The target was a bacterial DNA ligase D 3'-phosphoesterase domain-containing protein.

Target sequence: MTLKDYQSKRDFKKTSEPRGKIRSPRTKGLEFVVQLHQASHLHYDFRLEVDGVLKSWAVPKGPSLDPADKRLAIQVEDHPFDYRTFEGIIPEGSYGAGEVIVWDEGTYDAVRASSKKESEHLIKQGLEKGRLSFILHGHKLQGEFSLVRFESQPKQWLLIKKKDEYASMTPVIEQNQSVLSNRTIQPKKK

Starting binder: MTEEEKYQRLGELFFKFAEKHGVISDNSSPEDISDKLDALLDFFANSEEIDEAAAEAFVKRLA

The predicted pose of the binder on its target:
Amino acid sequence: MTLKDYQSKRDFKKTSEPRGKIRSPRTKGLEFVVQLHQASHLHYDFRLEVDGVLKSWAVPKGPSLDPADKRLAIQVEDHPFDYRTFEGIIPEGSYGAGEVIVWDEGTYDAVRASSKKESEHLIKQGLEKGRLSFILHGHKLQGEFSLVRFESQPKQWLLIKKKDEYASMTPVIEQNQSVLSNRTIQPKKK
Amino acid sequence: MTEEEKYQRLGELFFKFAEKHGVISDNSSPEDISDKLDALLDFFANSEEIDEAAAEAFVKRLA
Repeated sequence: MTLKDYQSKRDFKKTSEPRGKIRSPRTKGLEFVVQLHQASHLHYDFRLEVDGVLKSWAVPKGPSLDPADKRLAIQVEDHPFDYRTFEGIIPEGSYGAGEVIVWDEGTYDAVRASSKKESEHLIKQGLEKGRLSFILHGHKLQGEFSLVRFESQPKQWLLIKKKDEYASMTPVIEQNQSVLSNRTIQPKKK
Repeated sequence: MTEEEKYQRLGELFFKFAEKHGVISDNSSPEDISDKLDALLDFFANSEEIDEAAAEAFVKRLA
């Protein structure tokens, strides 16, 4: 799943989504974003900055701070780095039509990494092996998480909160405001 | 077996049996798949060992 796959699914004359390029490295730490997307169904998109793009998973039930929750995370195409701040309405007829807000954002480190470069190296190894552990520094999501892939289903992963001081049984998705705009997604009328 | 290894194994069994028995298909919604997977994971939440035959029987009932 590549940035070319992202570009091929979209008509940039019809959407305000960024076309995107692979970005140069920055001095800021590795970034993550979670976007809340009201399409035909409400879901969360979890994205990690790796090699100047956003490795991306759709999480139908959204992230959880409860270690007992094992959230299905379905890997999708890489997104351009500039997508991390995208909020707006993707028009009907376009891939992924609906409303998007930035539900959470921040930086992350690979577990046991001592630098941004080491973090990225470990995350890339974990993506290849189908298991990675990282520490999120977001507004809503903090502490250690893992992503584990199924061998027989290479796009299917579990997103898992590890037990630490940030673990909570309170559903974090009840915090429903964008961390960028304070907007909420309007529920679709059934 | 670690907790992560247990849930990874259960997920493997879920997809194997759910596809085999037509419980999920290419037309299944991600939400439906997620709900059915969660049901299997919850069924084994307190088990230290995974009985593969019990997992298959459970998945078949989710149809």

All structures and outcomes here were computed rather than measured, and real binding may differ.

## Mutant 1: Y7W/F15N

In binder helix 1, Y7 lay against target K70, and F15 against target F150, Q153 and Q156. Y7W/F15N was predicted to impair binding relative to the start, which remained the running best. W7 still touched K70, while N15 hydrogen-bonded to target S152 and Q156 but no longer met F150. Lost aromatic packing may have outweighed the new bonds, though neither edit was tested alone.

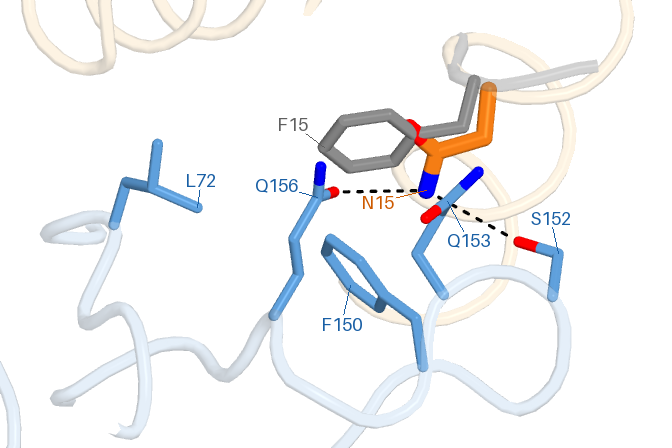
F15N, with the old side chain in gray, the new one in orange, and target residues including F150, S152, Q153 and Q156 in blue. Dashes in these pictures mark polar contacts in a single prediction; the text goes by what most predictions agree on, which may be fewer bonds.

## Mutant 2: Y7S/E12F

Y7S/E12F replaced the tyrosine beside target K70 and a helix 1 glutamate that touched target F150 and hydrogen-bonded to loop residues E151 and S152. The pair was predicted to be severely damaging. S7 still reached K70, but F12 only grazed the loop. Losing the glutamate's hydrogen bonds was a plausible cause, although the smaller residue at position 7 may have contributed.

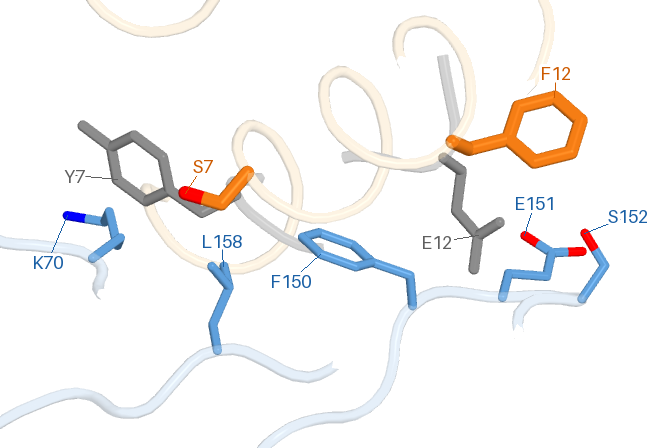
Y7S/E12F with target K70, F150, E151 and S152.

## Mutant 3: G11S

G11S added a side chain in helix 1 where glycine had just brushed target F150. It was predicted to destabilize the complex greatly. The binder could not be placed reliably, so its new contacts were unknown. The helix may approach the target too closely here to fit even serine.

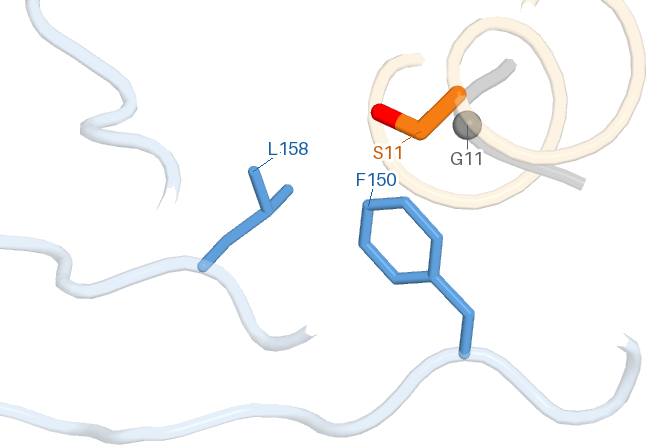
G11S with target F150 and L158.

## Mutant 4: S34Q

In helix 2, S34Q lengthened a residue resting on target P60 and L72. The edit was predicted to be tolerated, with no clear gain, and was not kept. Q34 lay along target K61, R71 and L72 and hydrogen-bonded to the backbone of K70 and L72. The cost of immobilizing a flexible side chain may have offset these contacts.

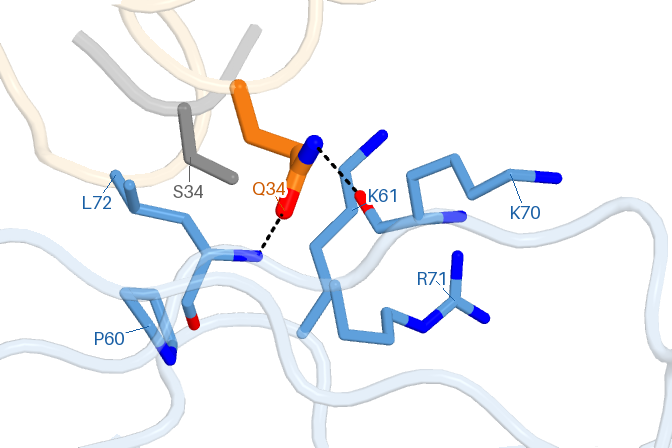
S34Q with target P60, K61, K70, R71 and L72.

## Mutant 5: I33Y

Binder I33, in helix 2, leaned on target L72. I33Y was expected to reduce affinity sharply. Y33 touched the same leucine, so the contacts did not explain the result. Perhaps the larger, hydroxyl-bearing ring fitted poorly in a space suited to isoleucine.

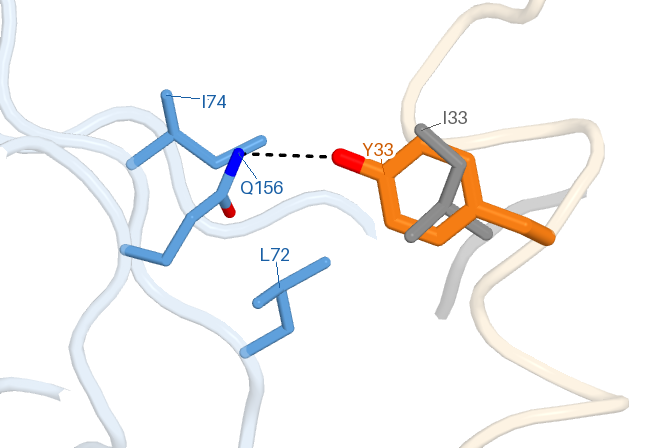
I33Y with target L72, I74 and Q156.

## Mutant 6: F15Q

F15Q removed the binder ring nestled against target F150, Q153 and Q156. This was predicted to impair binding severely, and no dependable bound arrangement emerged. As with the asparagine in mutant 1, a polar amide seemed a poor substitute for a broad hydrophobic surface.

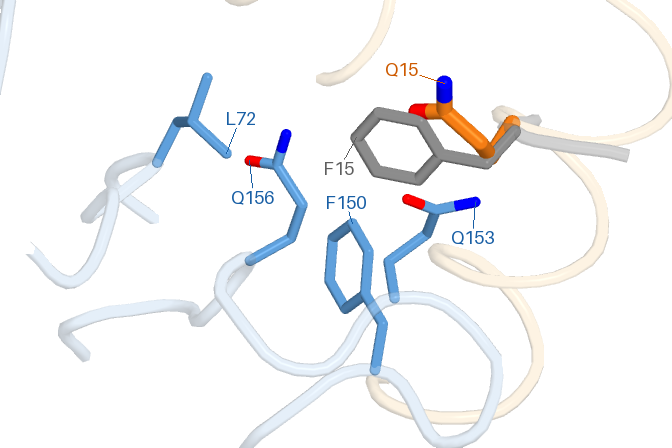
F15Q with target L72, F150, Q153 and Q156.

## Mutant 7: L41D

L41D put a charge in helix 2 where leucine had rested against target K70. A large destabilization of the complex was predicted. D41 formed a salt bridge with K70, but binder E3 lost its own, and binder E4 and Q8 lost hydrogen bonds to target S146 and R149. The site probably favored nonpolar cover for the lysine's carbon chain over another acid competing for its charge.

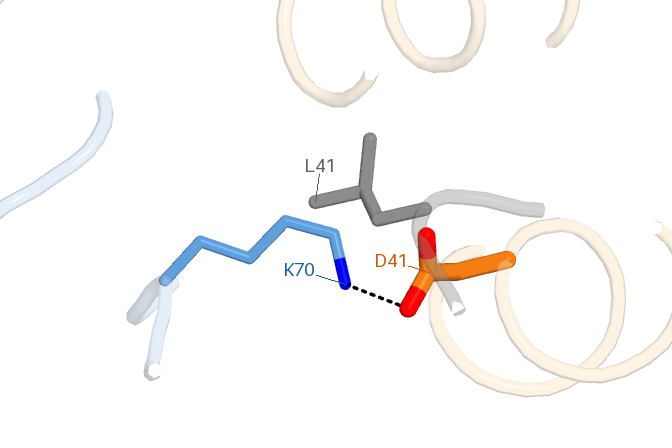
L41D with target K70.

## Mutant 8: E3I

Near the start of helix 1, E3 formed a salt bridge with target K70. E3I was predicted to be damaging. I3 made no lasting contact with the target, suggesting that the charge pair had been useful.

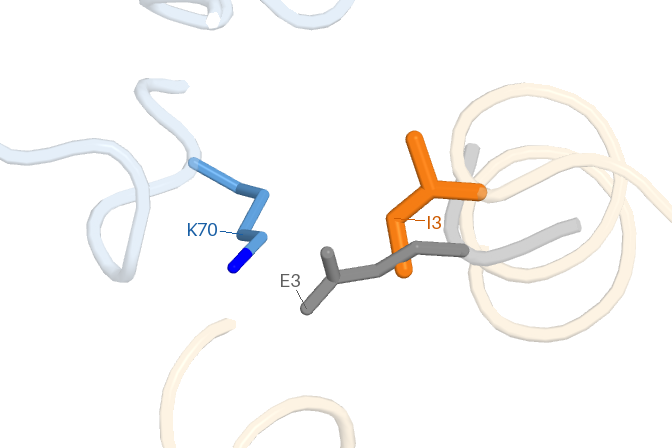
E3I with target K70.

## Mutant 9: Q8E/A45S

Q8, in helix 1, hydrogen-bonded to the backbone of target R149, while A45, in a binder loop, had no persistent target partner. Q8E/A45S was expected to reduce affinity. E8 paired with target R131 and touched V148, and S45 stayed unengaged. Glutamate cannot donate a hydrogen bond as glutamine does, which may have mattered, but an effect of A45S could not be excluded.

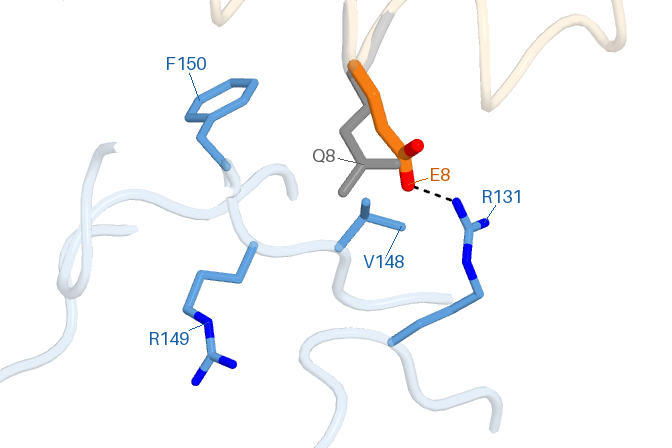
Q8E with target R131, V148 and R149.

## Mutant 10: E4D

E4D shortened a helix 1 acid that formed salt bridges with target R131 and K162 and a hydrogen bond with S146. It was predicted to improve binding and became the running best. D4 gave up R131, held on to K162 and S146, and settled against target V148. The shorter side chain may have positioned its charge with less loss of freedom.

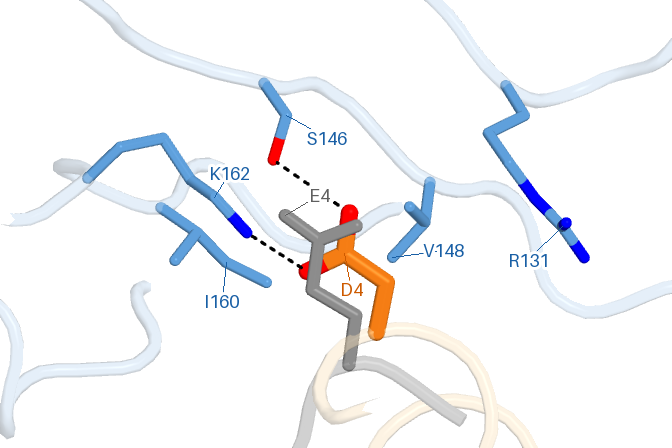
E4D with target R131, S146, V148 and K162.

## Mutant 11: E12F/P30F

In the running best, now carrying E4D, E12 hydrogen-bonded to target E151 and S152, and P30 in helix 2 touched target P60. E12F/P30F was predicted to destabilize the complex. F12 lay against E151 and S152 without the glutamate's bonds, and F30 met target P60 and I74. Together with mutant 2, this suggested that the loop preferred a hydrogen-bond acceptor, although E12F was never tested alone.

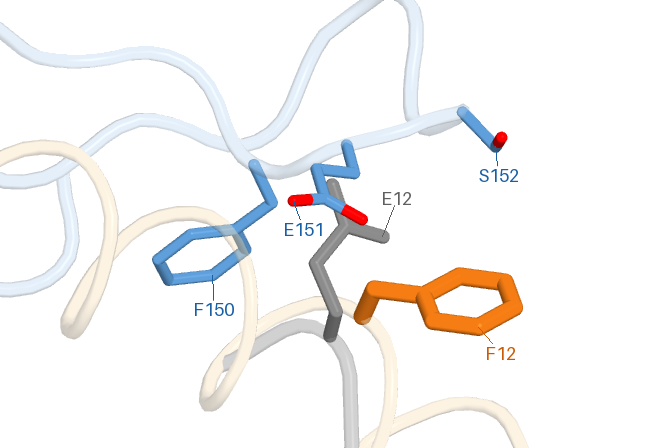
E12F with target F150, E151 and S152.

## Mutant 12: Q8F/S34E

In the running best, Q8 hydrogen-bonded to target R131 and the R149 backbone, and S34 touched target K61 and L72. Q8F/S34E was predicted to be highly damaging. F8 contacted target V148, F150, L158 and I160, and E34 formed a salt bridge with K61. Meanwhile, binder D4 left target S146, V148 and K162 for K70. The bulky ring may have displaced helix 1, but the edits' effects could not be separated.

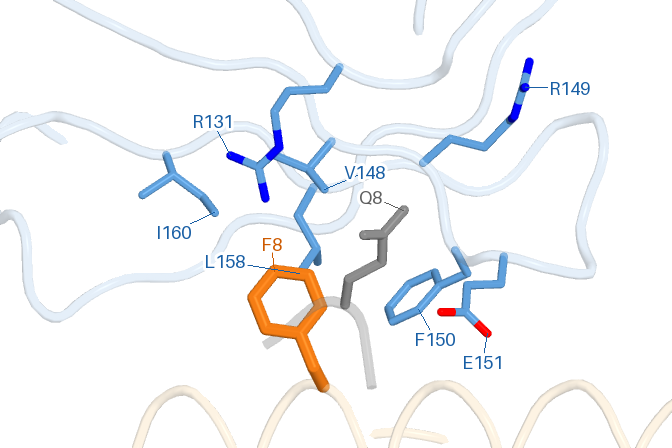
Q8F with target R131, V148, R149, F150, L158 and I160.

## Mutant 13: E5W/G11M

E5W/G11M changed two helix 1 residues, an acid paired with target R131 and the glycine skimming target F150. Affinity was expected to fall steeply. The binder's position was too uncertain to assign contacts. Crowding at position 11 would agree with G11S, though removing the E5 salt bridge could also have hurt.

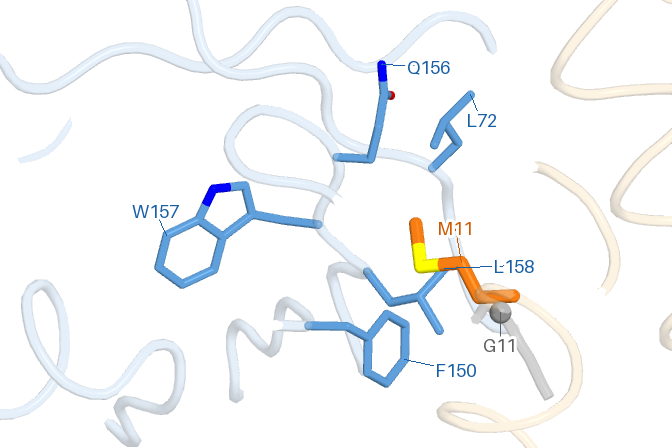
G11M with target L72, F150, Q156 and L158.

## Mutant 14: E31L

E31L replaced a helix 2 glutamate that lay against target H41. Predicted to be advantageous, it joined E4D in the running best. L31 rested instead on target P60 and K61, where the proline ring and the lysine's carbon chain probably offered a suitable nonpolar surface.

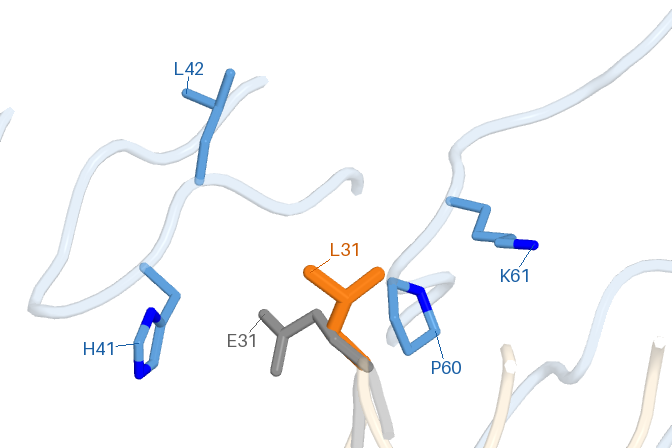
E31L with target H41, P60 and K61.

## Mutant 15: S34Q/L41F

In helix 2, S34 touched target K61 and L72, and L41 touched target K70. S34Q/L41F was predicted to stabilize the complex, and both edits were kept. Q34 again hydrogen-bonded to the target backbone at K70 and L72, while F41 retained K70 and reached target L158. Binder L37 lost contact with L72. Since S34Q alone had changed little, the ring's added packing may have helped, but that earlier test lacked E4D/E31L and L41F was never isolated.

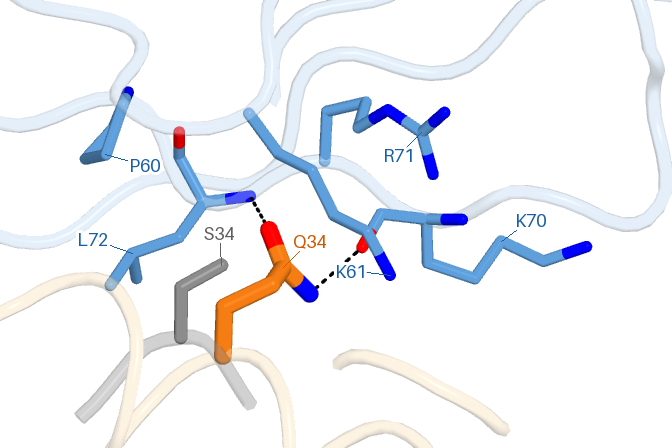
S34Q with target K61, K70, R71 and L72.

## Final design

The overall best carried E4D/E31L/S34Q/L41F. It was predicted to improve binding greatly over the start, and its interface was modelled with confidence.

Final binder: MTEDEKYQRLGELFFKFAEKHGVISDNSSPLDIQDKLDALFDFFANSEEIDEAAAEAFVKRLA

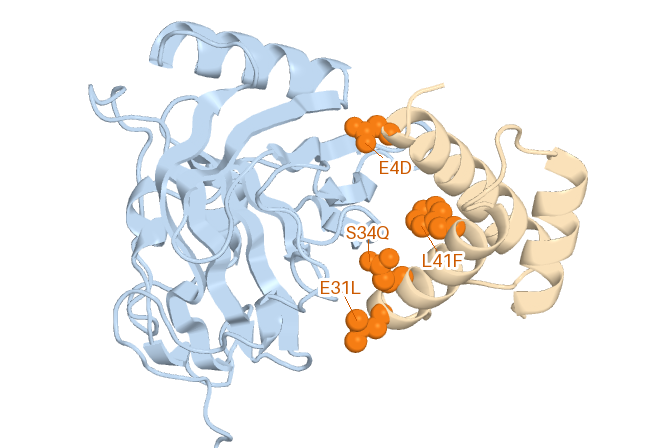
The whole final complex, with the target in pale blue, the binder in pale orange, and side chains that differ from the start as orange spheres.

## What the predictions favored

On binder helix 1, the predictions favored a short acid at position 4 for target S146 and K162, glycine at 11, and phenylalanine at 15 against target F150. Glutamate was preferred to isoleucine at 3, although its salt bridge was absent from the final model. Paired edits gave more tentative support to glutamine at 8 for the target R149 backbone and glutamate at 12 for target E151 and S152.

On helix 2, they favored nonpolar side chains: leucine at 31 against target P60 and K61, isoleucine at 33 against target L72, and phenylalanine at 41 against target K70 and L158, the last in combination with a backbone-binding glutamine at 34.

They argued against a side chain at 11, polar amides at 15, tyrosine at 33, aspartate at 41 and, less certainly, phenylalanine at 8 or 12. New salt bridges were no guarantee of a predicted gain when existing hydrogen bonds were lost.